Student: The target is a glutamine amidotransferase from Streptococcus. What is its binding site like?

Tutor: It combines a helical surface, carrying both hydrophobic and acidic side chains, with loops rich in aromatic residues, serines and more acidic groups.

Student: Here is the target sequence: MKIALLIYPEFSLYEITPLTASLALQYNEKVDIIASQKKLHKSEDGFQVMPHYSIDEIDLTTYELILLTGTMDPFFAVNDVNLINTLSKISLEDTVVASISSSPLLLAKAGLLDTYKFTGGIYRNYFNSFTWLKESNYLPRLCTIDRNLITAIGSSKAVSLFTDSVLAKLHFINEFPELPSEEVSFTLEQNDYEQMIGEVRLLYPNIN

And here is the starting design, a 73-residue minibinder: RRRRSFSLLLKLLRLIFRLRSRGDENSEKAGEAIREALKRWRKRRKNSDDDDDEEEDDEEVQREVRRAIRRYL

The predicted pose of the binder on its target:
């Protein structure tokens, strides 16, 4: 099975390693670590990781599973034109995509969320700031499965649901977890949001 | 520096999100205390005129964060 994990600056390990550890240790499945550029990347908690490939060295459309972990700075990755263009070529009819925490923003920018229900560790404020991010398919849930798309918030409970949902989707385990229907979402206070989005727009004037 | 301030803002927001996502009362109290520290830091940064003031403000909010963690966790 061809499995990709995408990494980017300030990426999260704790949100994805329960899944990648299960794939590697329980199911003997190799995960290719892929980034926009083949250079050392620093995780949000200080680990230095060299990807196996850059996105230019492989054909991401040949992967059966694509994993997107969270990042403390999703705005850097959202503004990586080469990464976003590569993601835009993925077909959710052919490829399972699993995206946790802030990384669904990358899928939204790539146009993959237009007809799929999704969740994520994204602030509700964002739906008023970016033309490429639409609220109509957003579900305020810990974890959501819609066909080949699996998305989740980055909380401990949601990481567990996400991990088991991916394993079940790929037939490594027999049962999908029960996904809670209770609403969970996050909104920044307006002043905190205005400070953050103001800085984002100065750093990335073409983000919209 | 603007990039340094933005990175610290993102770090504090990420920390608040993680604590509030745990679902237990002490983590929620710690997250709220850190959010209040963020508000004070934001006010101080609006009034700062130079890099030395900004560095002292950044160090102060990080001390407030450590105190909140120690108090509740």
């Amino acid at each position: 099975m061809k499995i990709a994990l995408l990494i980017y600056p300030e990426f999260s390990l704790y949100e994805i390693t329960p899944l990648t550890a299960s794939l590697a240790l329980q199911y003997n499945e190799k995960v290719d670590i892929i980034a926009s550029q083949k250079k050392l990347h620093k995780s949000e908690d200080g680990f230095q990781v060299m990807p196996h490939y850059s996105i230019d060295e492989i054909d991401l459309t040949t992967y059966e599973l694509i994993l997107l972990t969270g990042t403390m700075d999703p705005f850097f990755a959202v503004n990586d034109v080469n990464l976003i263009n590569t993601l835009s070529k993925i077909s959710l009819e052919d490829t399972v995509v699993a995206s946790i925490s802030s990384s669904p923003l990358l899928l939204a920018k790539a146009g993959l969320l237009d007809t799929y229900k999704f969740t994520g560790g994204i602030y509700r404020n964002y739906f008023n700031s970016f033309t490429w991010l639409k609220e109509s398919n957003y579900l305020p849930r810990l974890c959501t499965i819609d066909r080949n798309l699996i998305t989740a918030i980055g909380s401990s409970k949601a990481v567990s649901l996400f991990t088991d949902s991916v394993l079940a989707k790929l037939h490594f385990i027999n049962e999908f977890p029960e996904l809670p229907s209770e609403e969970v979402s996050f909104t920044l206070e307006q002043n905190d949001y205005e400070q953050m989005i103001g800085e984002v727009r100065l750093l990335y004037p073409n983000i919209n | 520096r603007r990039r340094r301030s933005f990175s610290l803002l993102l770090k504090l927001l990420r920390l608040i999100f993680r604590l509030r996502s745990r679902g237990d009362e002490n983590s929620e109290k710690a997250g709220e205390a850190i959010r209040e520290a963020l508000k004070r830091w934001r006010k101080r940064r609006k009034n700062s005129d130079d890099d030395d003031d900004e560095e002292e403000d950044d160090e102060e909010v990080q001390r407030e964060v450590r105190r909140a963690i120690r108090r509740y966790l």

How do they meet?

Tutor: All the structures and binding changes here are computed predictions, with nothing measured in a lab. The binder's first helix supplies most of the interface, laying F6, L9, L10, L13 and F17 against the target and pairing R2 and R14 with its glutamates. The second helix adds R42.

Student: What does the mutation F6->A do, in the first helix?

Tutor: It comes out behind the starting design in the prediction. The binder's F6 rests against target E199, V200 and L203, and with alanine there the binder can no longer be placed with confidence. The ring probably provides an anchor that a methyl group is too small to replace.

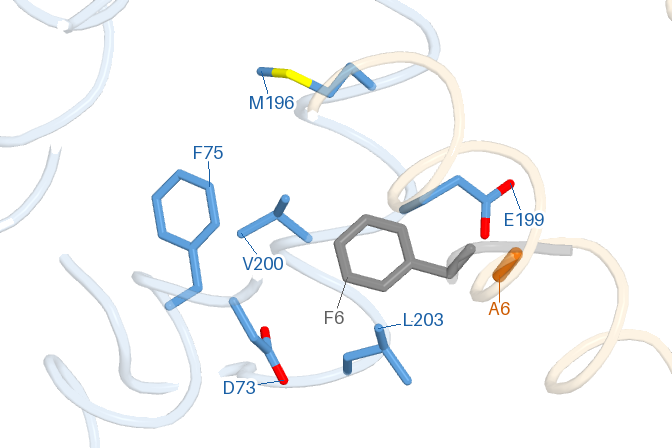
F6->A near target F75, E199, V200 and L203, with the old side chain in gray, the new one in orange and target residues in blue. In every panel, a dashed line is a polar contact in that particular model; the text goes by what most predictions agree on, which may be fewer bonds.

Student: And L10->A, one turn along?

Tutor: This candidate also falls behind. Leucine lies against target D73 and F75, whereas alanine touches M72 instead. Binder R18 gains a hydrogen bond to target Y14, but that apparently cannot make up for the lost hydrophobic bulk.

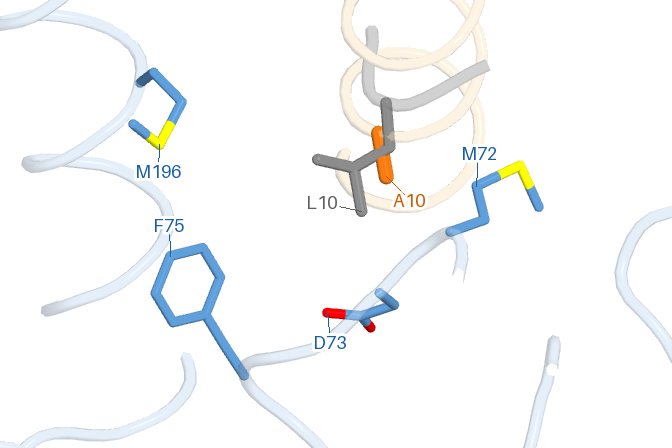
L10->A, shown with target M72, D73, F75 and M196.

Student: How does L38->R fare, in the second helix?

Tutor: The prediction puts it behind. Leucine only grazes target D192, and arginine forms a salt bridge with it, but the binder shifts. Despite new contacts for binder R14 and F17, its R2, F6 and L9 lose contact with target E199, V200 and M196, respectively. The new charge pair seems to come at the expense of the first helix's fit.

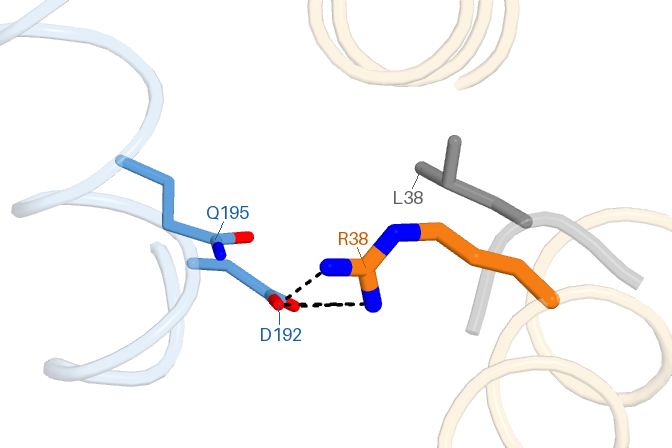
L38->R beside target D192 and Q195.

Student: What about R18->Q, back in the first helix?

Tutor: It comes out about level, so the starting design remains the running best. Arginine leans on target Y14, while glutamine hydrogen-bonds to it. Elsewhere, binder R20 reaches target F186 and binder R2 loses its salt bridge with target E199, among other changes that may roughly cancel.

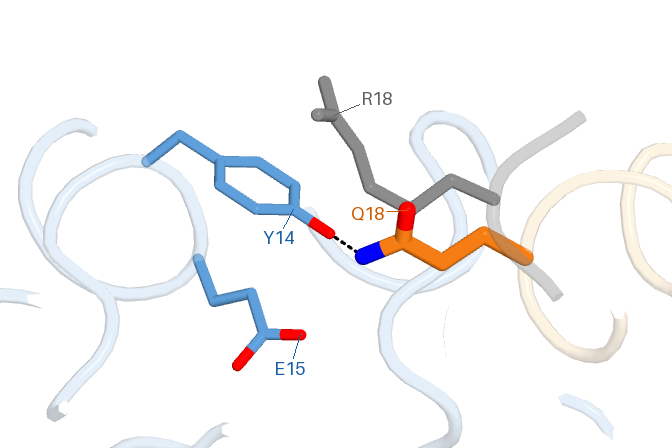
R18->Q with target Y14 and E15.

Student: What happens with D57->A, in the third helix?

Tutor: That comes out ahead in the prediction and becomes the running best. Neither side chain keeps a steady contact with the target. Elsewhere, binder F17 gains contact with target I122 and a backbone hydrogen bond to Y123, binder R20 meets target F186, and binder S21 leaves target S155. Alanine favors helices and may steady this very acidic stretch of the binder, but the contacts offer no direct explanation.

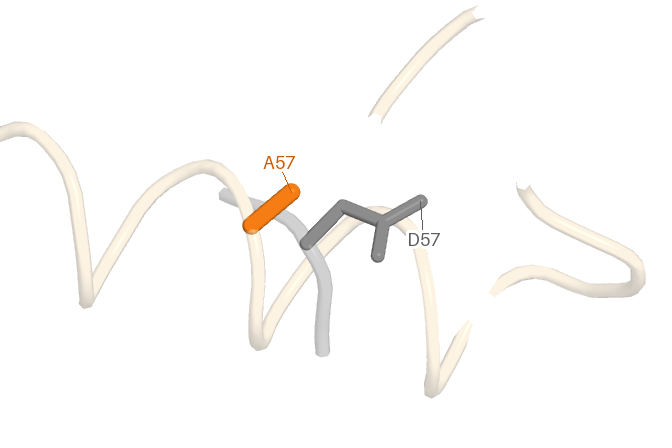
D57->A, with no target residue close enough to be drawn.

Student: With A57 carried forward, what does K11->N do in the first helix?

Tutor: It lands far behind the running best. Both residues touch target M72, but binder L10 loses target F75, and binder F17 loses its contacts with target I122 and the hydrogen bond to Y123. Asparagine is shorter and less suited to a helix than lysine, so it may disturb how the whole helix sits.

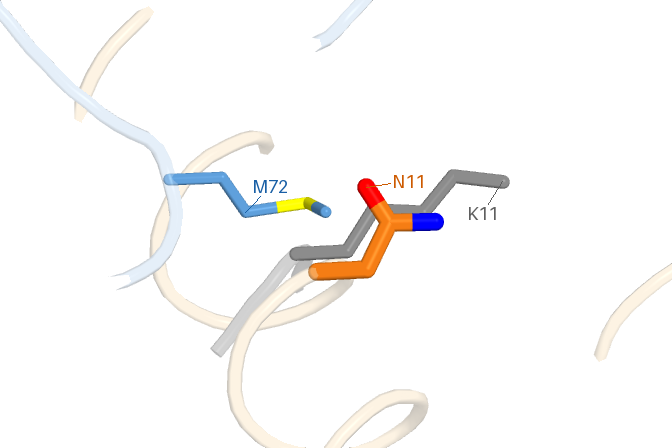
K11->N next to target M72.

Student: And R14->Q, further along that helix?

Tutor: In the prediction it comes out behind. Arginine makes salt bridges with target E15 and E44 and a hydrogen bond to S101. Glutamine keeps only the contact with target M72, which suggests that this acidic spot wants a positive charge.

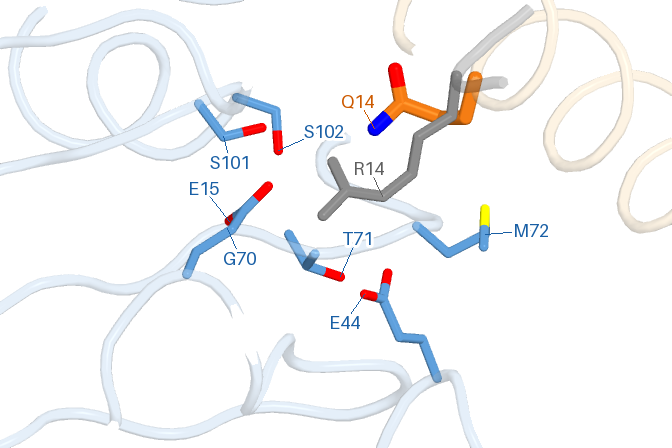
R14->Q among target E15, E44, M72 and S101.

Student: How about R2->Y, near the binder's N-terminus?

Tutor: This candidate falls far behind. The salt bridge with target E199 gives way to a glancing contact with L203. Binder F17 also loses its backbone hydrogen bond to target Y123, though binder R18 gains one to target Y14. R18->Q loses the same salt bridge and stays level, so that loss alone hardly explains the size of the drop.

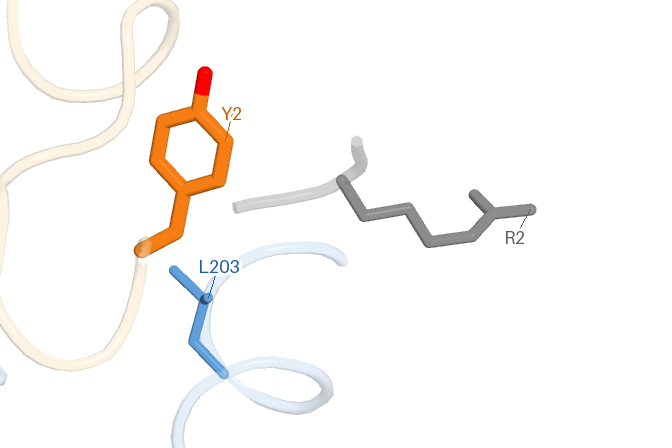
R2->Y near target L203, with the old binder laid onto the new pose.

Student: What does S21->D do, at the other end of the first helix?

Tutor: It comes out ahead and is carried forward. In the running best, serine touches target F186. Aspartate instead sits against target S155 and hydrogen-bonds to both the backbone and side chain of S156. A carboxylate is a good acceptor for backbone NH and hydroxyl groups, which plausibly explains the gain. Other contacts rearrange too: target F75 passes from binder L10 to F6, and binder R14 gains a hydrogen bond to target Y14.

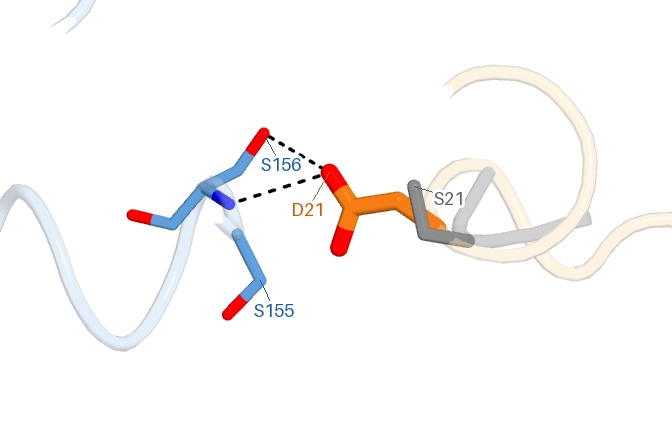
S21->D with target S155 and S156, the old binder overlaid on the new pose.

Student: On top of A57 and D21, what about R42->N in the second helix?

Tutor: The prediction places it ahead, making it the new running best. Arginine forms a salt bridge with target D192 and lies along N191 and Q195. Asparagine hydrogen-bonds to D192, stays against Q195 and adds a hydrogen bond to it from the binder's backbone. Meanwhile, binder R45 replaces R2 as the partner of target E199, and binder R35 loses its salt bridge with target D192. The shorter side chain may let the second helix settle more snugly.

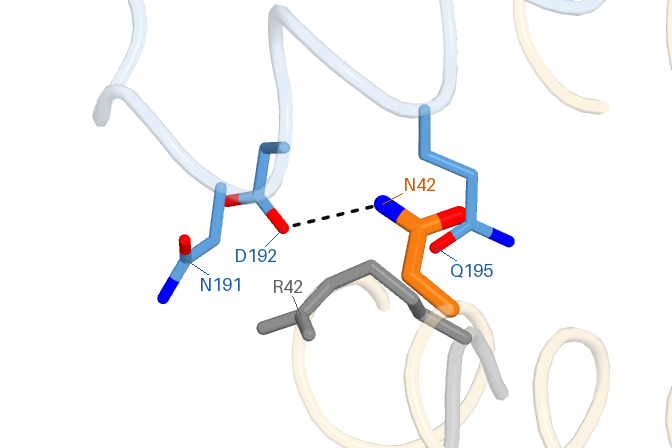
R42->N beside target N191, D192 and Q195.

Student: Keeping N42 as well, how does L8->T fare in the first helix?

Tutor: It comes out behind. Neither residue has a lasting contact with the target, and binder R14 actually gains one with target M72, so the contacts leave this unexplained. Threonine branches close to the backbone and may make the helix less stable.

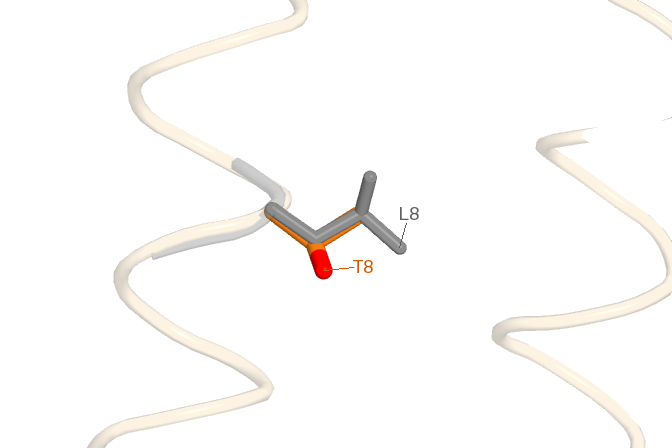
L8->T, with no target residue near enough to show.

Student: What about R14->K?

Tutor: The result is about even with the running best, which keeps its arginine. Lysine loses the hydrogen bond to target S101 but retains the salt bridges with E15 and E44 and the contacts with Y14. Set beside the glutamine candidate, this suggests that positive charge matters more here than arginine's particular shape.

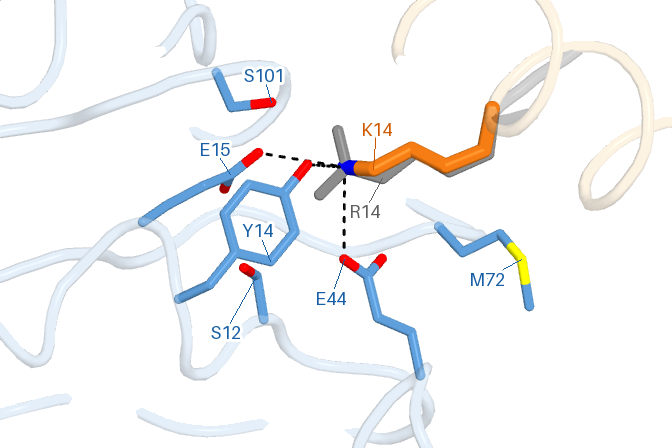
R14->K among target Y14, E15, E44 and S101.

Student: And S7->M, also in the first helix?

Tutor: It too comes out level and is not kept. Serine has no consistent partner, while the longer methionine reaches target E10 and D73. A nonpolar side chain probably gains little from lying against acidic residues.

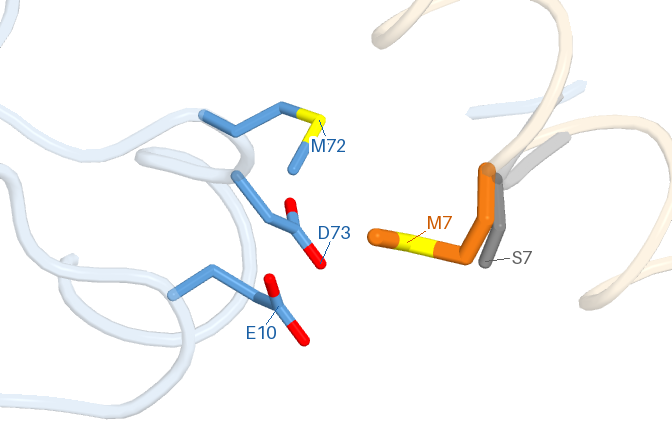
S7->M with target E10, M72 and D73.

Student: What does F6->H do?

Tutor: That mutation ends up far behind in the prediction. Phenylalanine now nestles among target F75, E199, V200 and L203. Histidine keeps only L203 of these and hydrogen-bonds to target D73. The hydrogen bonds from binder R3 to target Y204 and from the binder's N42 backbone to target Q195 also disappear. Together with the alanine result, this points to a need for a large hydrophobic side chain, which a smaller polar ring does not meet.

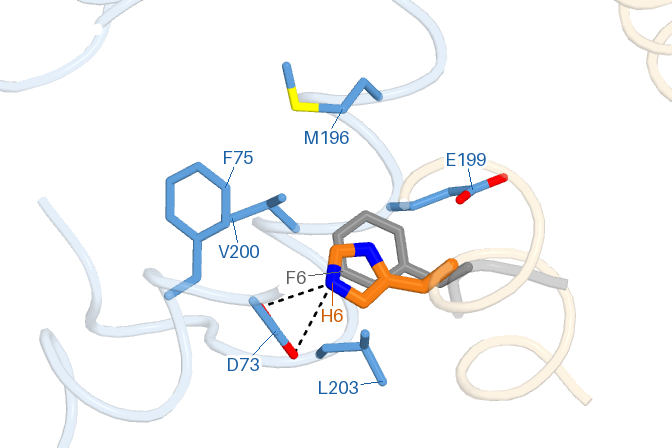
F6->H amid target D73, F75, E199, V200 and L203.

Student: How does K39->R do, in the second helix?

Tutor: It is essentially tied, so lysine stays. Lysine just brushes target D192, whereas arginine forms a salt bridge with E189. That gain may be offset by lost hydrogen bonds, from binder R14 to target Y14 and from the binder's N42 backbone to target Q195.

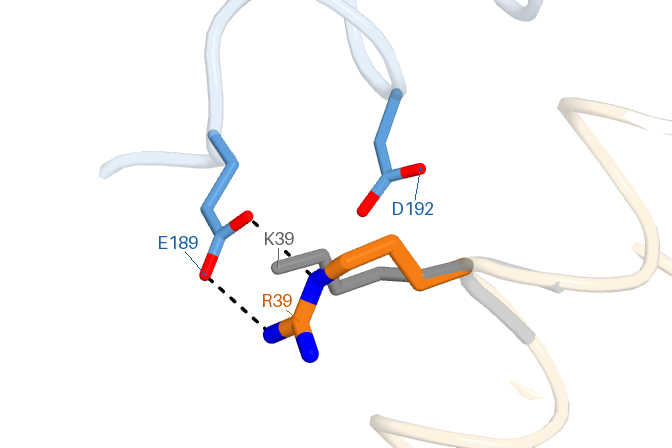
K39->R near target E189 and D192.

Student: And the same swap further along, K46->R?

Tutor: The prediction is about unchanged, and so the running best stands. Arginine turns a faint contact with target Q195 into closer packing and a hydrogen bond. Such a bond may add little when water can satisfy the same groups.

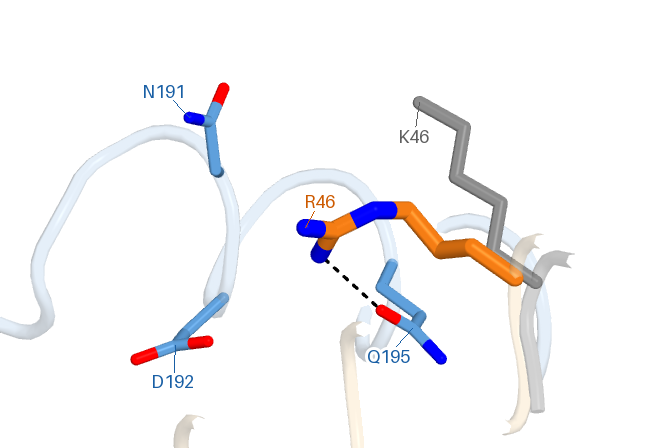
K46->R alongside target N191, D192 and Q195.

Student: What happens with D21->N?

Tutor: It comes out far behind. Asparagine still touches target S155 and also meets F186, but the hydrogen bonds to S156 are gone. Among other shifts, binder F17 loses target S155. Asparagine is nearly the size of aspartate, and neither it nor serine makes those bonds, so the charged carboxylate is probably what counts.

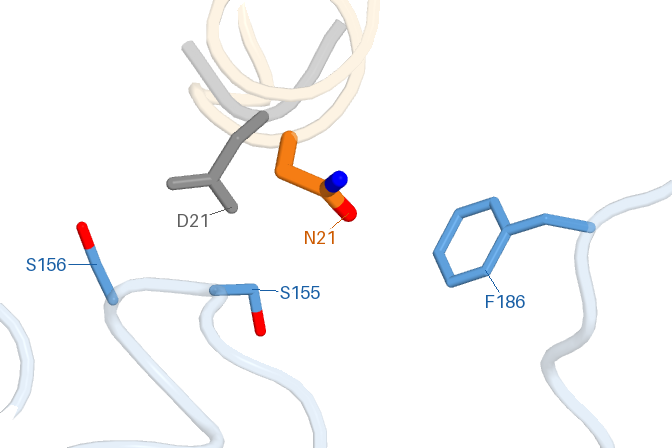
D21->N with target S155, S156 and F186.

Student: What about L9->D, in the first helix?

Tutor: The prediction leaves it far behind. Leucine rests on target M196, and with aspartate the binder's placement becomes uncertain. Burying a charge against methionine is likely to be costly, and aspartate may weaken the helix too.

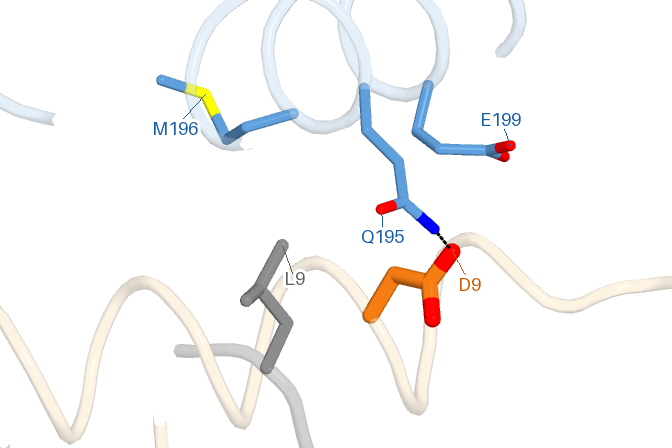
L9->D near target Q195, M196 and E199.

Student: Which design is best overall?

Tutor: The one carrying S21->D + R42->N + D57->A, which comes out far ahead of the start and has a confidently predicted interface.

Its sequence is: RRRRSFSLLLKLLRLIFRLRDRGDENSEKAGEAIREALKRWNKRRKNSDDDDDEEEADEEVQREVRRAIRRYL

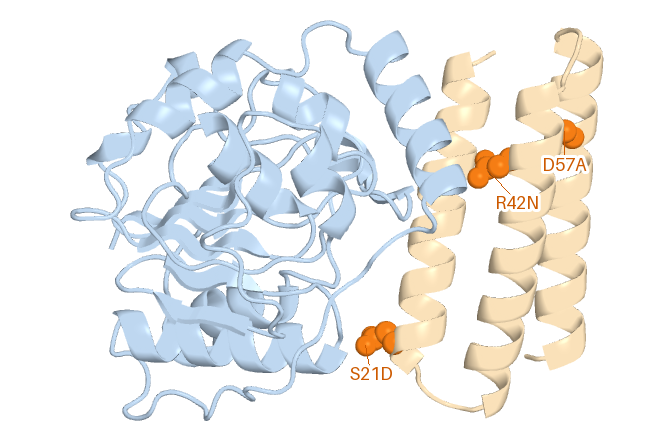
The whole final complex, with the target in pale blue, the binder in pale orange and the side chains that differ from the start as orange spheres.

Student: So what does this target want from a binder?

Tutor: The predictions favor a helix that pairs hydrophobic anchors with well-placed charges. Binder position 6 suits a large nonpolar ring against target F75, V200 and L203, with leucine at 9 against target M196 and at 10 beside target M72 and D73. Position 14 calls for arginine or lysine facing target E15 and E44, and position 21 for aspartate to accept hydrogen bonds from target S156. Binder F17 lies against target I153 to S155 and F186, though no candidate tests it.

Beyond that helix, the predictions favor asparagine at 42, facing target D192 and Q195, and alanine at 57, away from the interface. They argue against shrinking the hydrophobic anchors or making them polar, and against neutralizing 14 or 21. They also disfavor tyrosine at 2, threonine at 8, asparagine at 11 and arginine at 38. Extra contacts from positions 7, 39 and 46 bring no clear gain in predicted binding, so the priority is to keep the first helix's anchors and charges in place.